A surface that mixes exposed hydrophobic groups with acids poses a double problem: a binder must cover the former without stranding the latter away from water or a polar partner. This site, on a polyisoprenoid-binding protein from Betaproteobacteria, was such a surface. Aromatic and aliphatic side chains from its strands, helices and loops lay among aspartates and glutamates.

Target sequence: MKRLFSALLIATSALAAHAATLQPAKSDVSFTFKQMGVPVDGTFKKFEAALDFDAKKPEAGKIAFTVDLGSVSLGDASFDAELAKAPWFDTKRNGKATFVSSAIKPTGPGKYDVAGKLTIKGASRDVTVPITVAGGIASGSVAIKRLDFKIGDGEWADTSMVANDVTVKFKLAFAGL

Starting minibinder, 75 residues: QKVEFKNGELVYSIKIKKKKDNGEEVEVTFFLVLEDGKYRVYVRFDDDEVEDALFLRFNSVEEFKEVIEKFKEKQ

Folding the sequences together gives this model.
Amino acid sequence: MKRLFSALLIATSALAAHAATLQPAKSDVSFTFKQMGVPVDGTFKKFEAALDFDAKKPEAGKIAFTVDLGSVSLGDASFDAELAKAPWFDTKRNGKATFVSSAIKPTGPGKYDVAGKLTIKGASRDVTVPITVAGGIASGSVAIKRLDFKIGDGEWADTSMVANDVTVKFKLAFAGL
Amino acid sequence: QKVEFKNGELVYSIKIKKKKDNGEEVEVTFFLVLEDGKYRVYVRFDDDEVEDALFLRFNSVEEFKEVIEKFKEKQ
Repeated sequence: MKRLFSALLIATSALAAHAATLQPAKSDVSFTFKQMGVPVDGTFKKFEAALDFDAKKPEAGKIAFTVDLGSVSLGDASFDAELAKAPWFDTKRNGKATFVSSAIKPTGPGKYDVAGKLTIKGASRDVTVPITVAGGIASGSVAIKRLDFKIGDGEWADTSMVANDVTVKFKLAFAGL
Repeated sequence: QKVEFKNGELVYSIKIKKKKDNGEEVEVTFFLVLEDGKYRVYVRFDDDEVEDALFLRFNSVEEFKEVIEKFKEKQ
């Protein structure tokens, strides 16, 4: 009996590229913004990532990243509650921020530029994120402009009160990276 | 108008004028409130209601004053 379907099944398992599993307990997603020139640090406690990546074929990779905006922490419960409200994240209507890659380009050993679409609060912007992959960890930082996503309204849209730039830093540990 | 804080003691306030990104001026009143051993800041724009969307805590009145002076220098 010829099992050409067995060879086809092997080919379909080979198409399951290097899918890696996020290890949330070893991962961190943080941000820094300035209010009246004073840095304020925050974290997100809940996030998911889907990573299909092979260092031998980085351009064929795919990254999808999702943050639960309701998981934000500034280390103060009253501040966290305010960030969930309509002027800020509006988490009742917009509970998640997403990044979906469109291109991955190698820039050096273990270094990549990942272009993709960042969506926060229903608004989307194309961004390119420099990433370093070492020891099963994808890490980097990116500056975003909060007003592109309507984060902070009324008097809080004024950049002298809250700076427009927000630095996002991440360490995403994957089993199988 | 007199402003009271039920969860703390108002220990310092300062009113400044600042210029918005659009060139308009606004009066900003900062209220430094001692709540449960920590300094919290509230803000009022012109005569609007007091807001609590300053995500800052200070260890002293002097630390707050330093931040305000630097902020004023940028206006």

All structures and changes in binding described here were predicted by computation, and none was measured. Each variant carried two swaps in the binder and was compared with the parent sequence, the best design up to that point. Its swaps were discarded unless it became the new parent.

## Variant 1

F45M + A53F was predicted to impair binding. Binder strand residue F45 had lain against target E155, W156 and M161, whereas methionine reached only M161. In the binder's loop, F53 faced target Q35, M36 and M161 instead of alanine's partners E82, W88 and W156. Binder V43 and E51 also left W156, so poorer coverage of that tryptophan was a plausible cost.

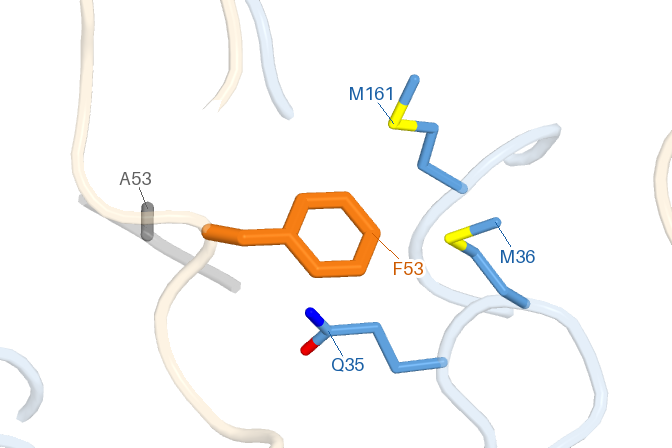
A53F near target Q35, M36 and M161, with the old binder overlaid on the new pose, the old side chain gray, the new one orange and target residues blue. Throughout, dashed lines are the polar contacts of just the one model drawn; only those that persist from model to model count as bonds in the text.

## Variant 2

K18A + V67F was far inferior by the score. Alanine gave up the strand lysine's salt bridge to target D158, hydrogen bond to S160 and contact with M161. On the binder's helix, phenylalanine met target V38, as valine had, and the pose shifted. Either lost charge pairing or added bulk could have been responsible.

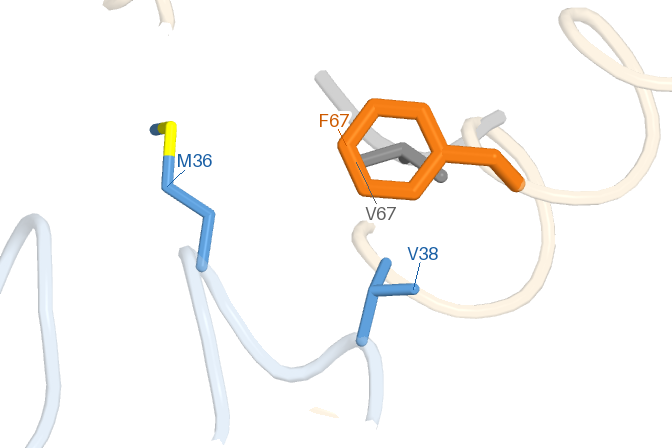
V67F beside target M36 and V38.

## Variant 3

K20H + F55L left predicted binding essentially unchanged. On the binder's first strand, histidine replaced a salt bridge to target E155 with a hydrogen bond. In the loop, L55 lost target W88 but kept F33, L74, F79, E82, L83 and the backbone hydrogen bond to Q35. This largely hydrophobic pocket apparently did not require an aromatic ring.

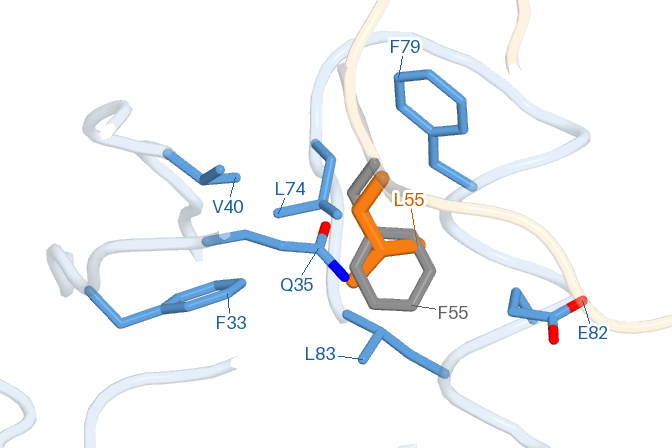
F55L among target F33, Q35, L74, F79, E82 and L83.

## Variant 4

R40Y + V41Q was predicted to improve binding and became the parent sequence. On the binder's third strand, R40 had only grazed target S78 and F79, and V41 had made no lasting contact. Y40 hydrogen-bonded to target D76 and rested against F79, a suitable use of a hydroxyl and a ring where an acid adjoins an aromatic group. Q41 added a hydrogen bond to target Q35, although binder A53 lost its backbone bond to that residue.

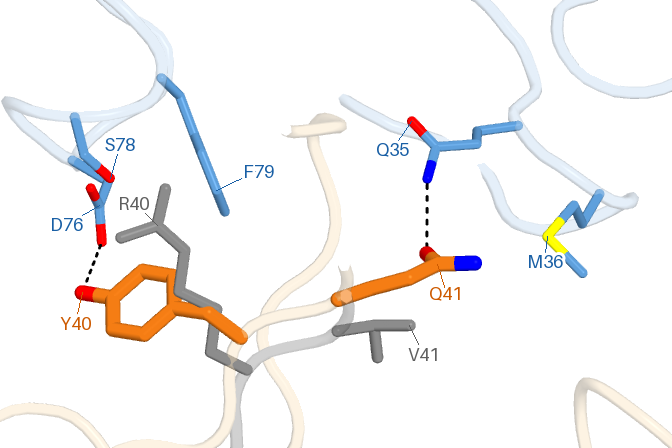
R40Y + V41Q with target Q35, M36, D76, S78 and F79.

## Variant 5

A53H + L54S was superior by the score, and both loop swaps joined Y40 and Q41 in the parent sequence. Where alanine had touched only target E82, histidine spanned S78, F79 and E82. Serine exchanged leucine's packing against target Q35 and W156 for a hydrogen bond to Q35. Binder D52 also gained a hydrogen bond to W156, and binder L56 reached M36. The benefit may have come from the fit of the whole loop.

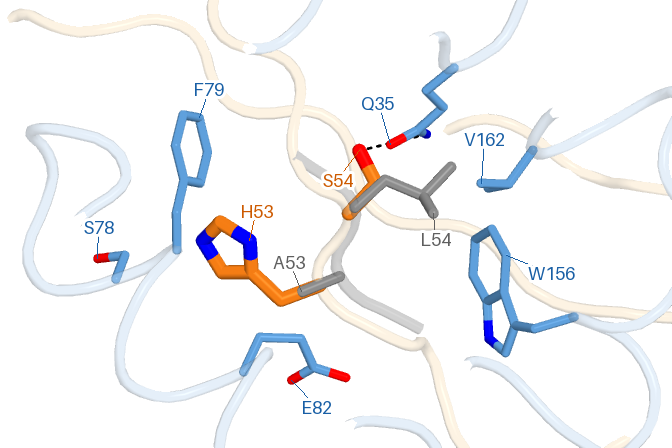
A53H + L54S near target Q35, S78, F79, E82 and W156.

## Variant 6

With F30L + I68L, the score was about level with the parent's. Binder strand residue 30 kept target M36 but lost M161, while helix residue 68 only brushed M36 in either form. Binder K18 and V43 gained contact with M161, perhaps compensating for the missing ring.

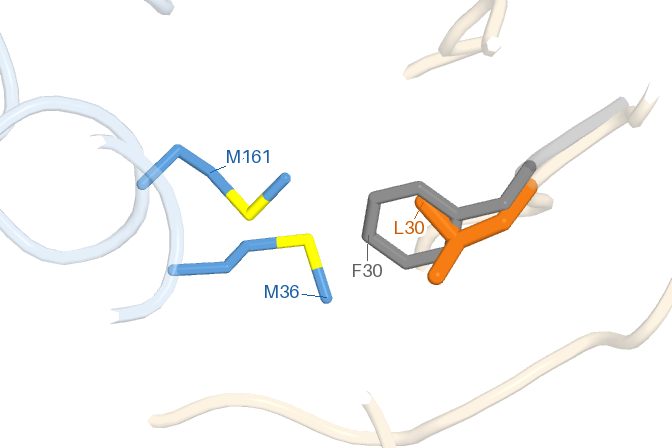
F30L beside target M36 and M161.

## Variant 7

S54N + L56H was predicted to impair binding severely. Asparagine, though polar, did not reproduce serine's hydrogen bond to target Q35, and binder Q41 lost its bond there too. On the binder's fourth strand, L56 had covered target Q35, M36 and V38, but histidine retained only V38. A polar ring probably suited this greasy patch less well than leucine.

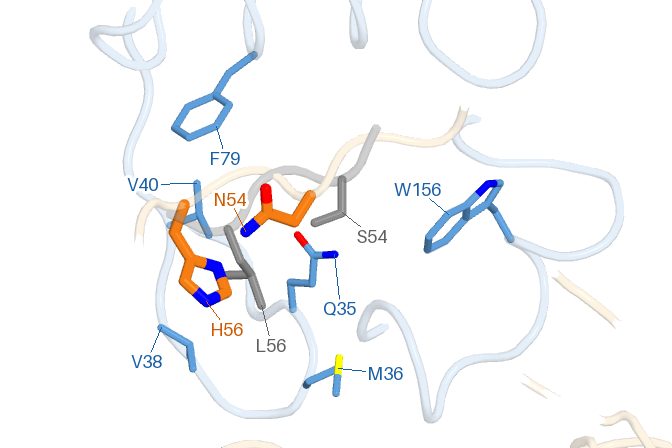
S54N + L56H near target Q35, M36, V38, F79 and W156.

## Variant 8

D52E + F71G proved inferior by the score. The longer acid in the binder's loop preserved both the hydrogen bond and the packing with target W156. Glycine, however, removed the helix's aromatic contact with target M36 and M161, and binder K18 lost its polar bonds to D158 and S160. Glycine was the likelier culprit, since it both stripped away packing surface and tends to destabilize helices.

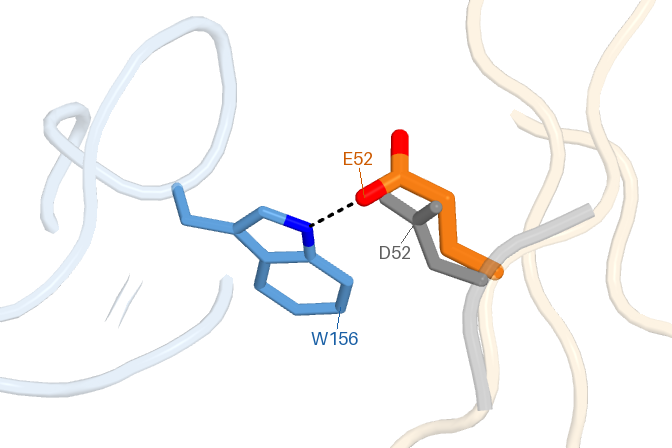
D52E beside target W156.

## Variant 9

Binding was predicted to suffer with K20R + L56T. Arginine maintained the salt bridge to target E155 but not lysine's contact with D158. Threonine still touched target Q35 and V38 but fell short of M36, which binder V67 also left. As with histidine at position 56, reduced hydrophobic cover of M36 offered a possible explanation.

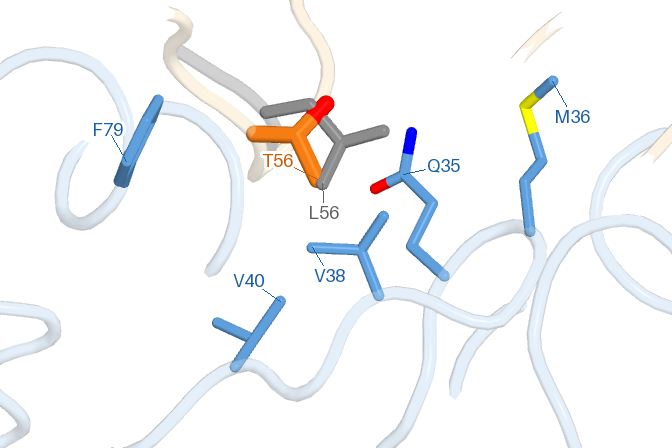
L56T with target Q35, M36, V38 and F79.

## Variant 10

Q41L + I68M made no appreciable difference to the score. Leucine forfeited the hydrogen bond to target Q35 and only skimmed M36. Methionine on the binder's helix settled against M36 as binder V67 lost that contact. Either the Q41 bond was worth little or the new packing offset its loss.

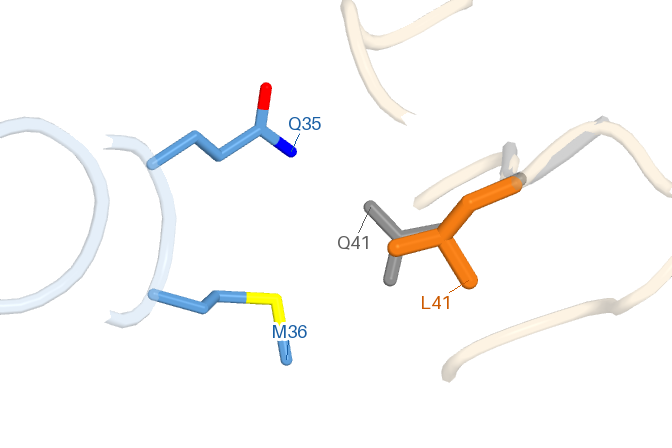
Q41L near target Q35 and M36.

## Variant 11

K20M + F55I was inferior to the parent by the score. Methionine lay along target E155 and D158 with no charge to pair with either. Isoleucine kept target F79, E82 and L83 but lost F33, L74, W88 and the backbone hydrogen bond to Q35. Leucine had preserved more of these contacts in an earlier parent, suggesting that branching next to the backbone fitted the pocket poorly.

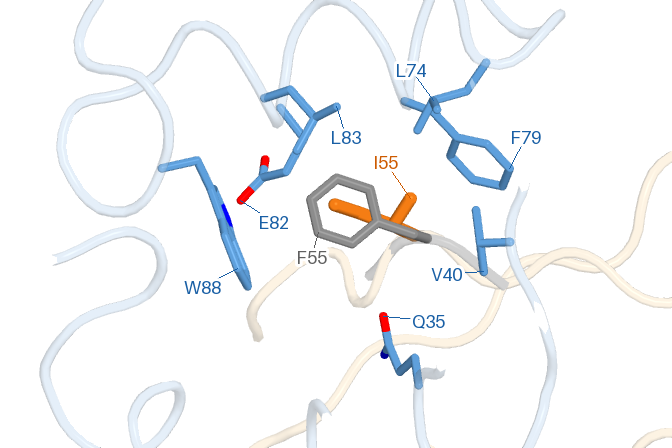
F55I among target Q35, L74, F79, E82, L83 and W88.

## Variant 12

For F45I + H53P, the prediction was impaired binding. Isoleucine lost target W156 and M161 and scarcely reached E155. Proline gave up histidine's spread across the target's helix, leaving a faint contact with E82. Binder K20 also lost its salt bridge. Both swaps shrank a broad contact, and their costs could not be separated.

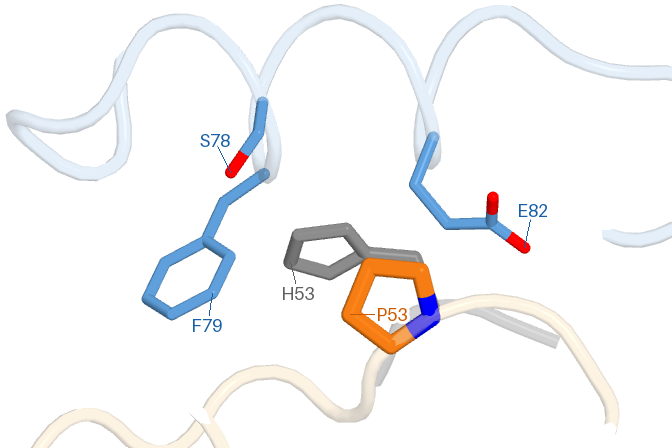
H53P beside target S78, F79 and E82.

## Variant 13

F45Y + L56G scored far below the parent sequence. Tyrosine gained a hydrogen bond to target D158 but no longer lay against W156 or M161. Glycine all but erased leucine's contacts with target Q35, M36 and V38, and may have loosened the binder's strand. One new polar bond seemed a poor exchange for packing lost at two places.

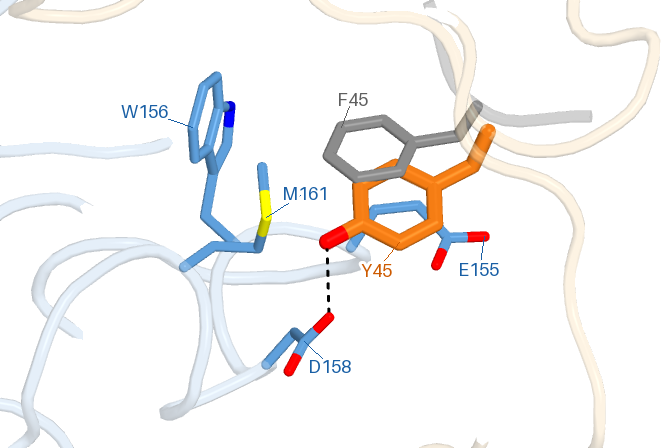
F45Y with target E155, W156, D158 and M161.

## Variant 14

D21Y + Q41G was predicted to impair binding greatly, and the pose moved. Despite sitting near the like charge of target D158, binder loop residue D21 had hydrogen-bonded to both the side chain and backbone of T159. Neither tyrosine nor glycine held a steady target contact. Because the Q41 bond had been dispensable in variant 10, loss of the D21 anchor or a more flexible strand was the likelier cause.

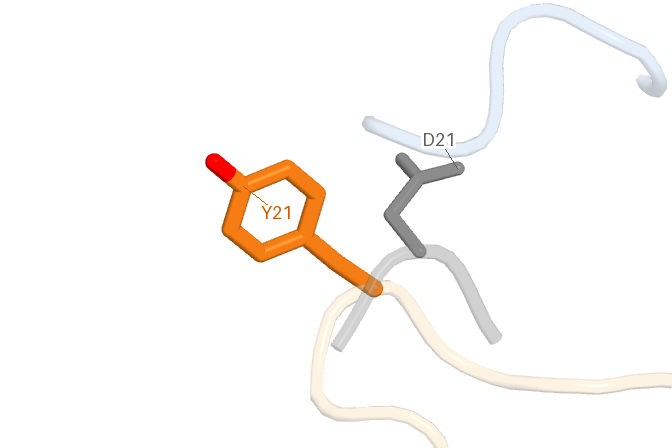
D21Y, with the old binder overlaid on the new pose and no target residue near enough to draw.

## Variant 15

Q41T + S54L came out inferior by the score. Both side-chain hydrogen bonds to target Q35 disappeared. The restored leucine faced target S78, F79 and E82 rather than its former partners, while binder V43 lost its packing on W156 and D52 its hydrogen bond to it. Serine may have helped arrange the loop as well as bonding to Q35.

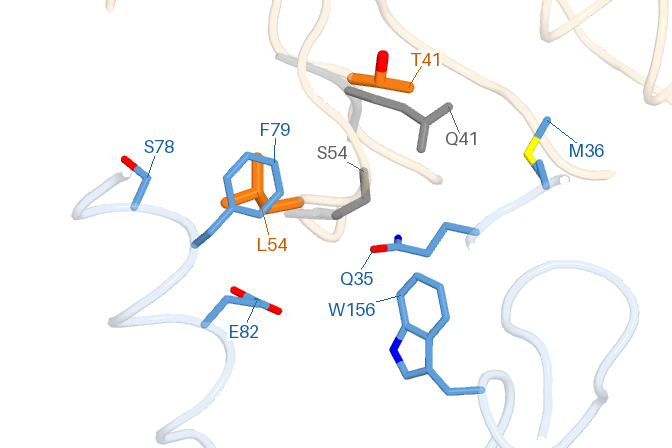
Q41T + S54L near target Q35, M36, S78, F79, E82 and W156.

## Variant 16

A large impairment of binding was predicted for S54R + V67N. Arginine formed a salt bridge with target E82 and leaned on W156, but the bonds from binder Q41 and S54 to Q35, and from D52 to W156, were gone. Asparagine withdrew from target M36 and V38, where valine had offered a matching hydrophobic surface. The new ion pair apparently could not repay these losses.

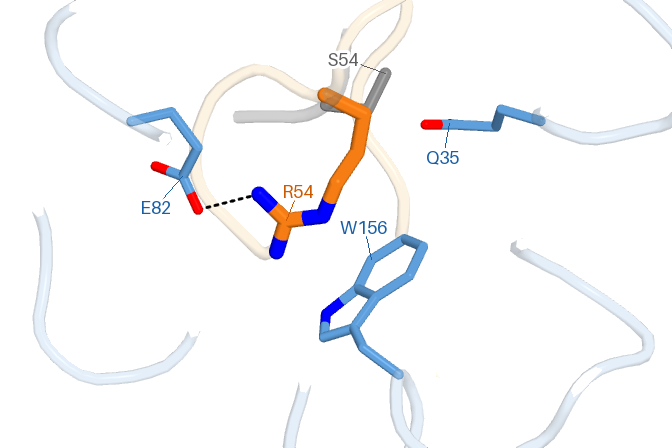
S54R with target Q35, E82 and W156.

## What the predictions favored

The best design was variant 5, which carried R40Y + V41Q + A53H + L54S and was superior to the start by the score.

Final sequence: QKVEFKNGELVYSIKIKKKKDNGEEVEVTFFLVLEDGKYYQYVRFDDDEVEDHSFLRFNSVEEFKEVIEKFKEKQ

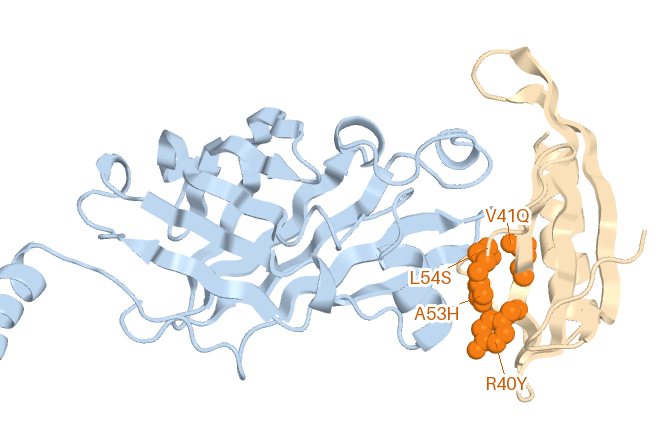
The final complex, with the target pale blue, the binder pale orange and side chains that differ from the start as orange spheres.

Because swaps came in pairs, preferences at single positions remained inferences. The predictions favored a hydrophobic framework on the binder: phenylalanine or leucine at 55 for the target's F33, L74, F79 and L83 pocket, F45 against W156 and M161, L56 and V67 over M36 and V38, and F71 against both methionines. Binder positions 30, 41 and 68 tolerated some change.

Around this framework they favored well-placed polar groups: Y40 at target D76, H53 along the S78 to E82 helix, a small S54 at Q35, and D21 at T159. Binder K18 and K20 paired with target D158 and E155, though histidine was tolerated at 20. They weighed against glycine at contact positions, polar replacements at 56 or 67, a bulky ring at 67, larger side chains at 54, and new hydrogen bonds or salt bridges bought at the expense of hydrophobic packing.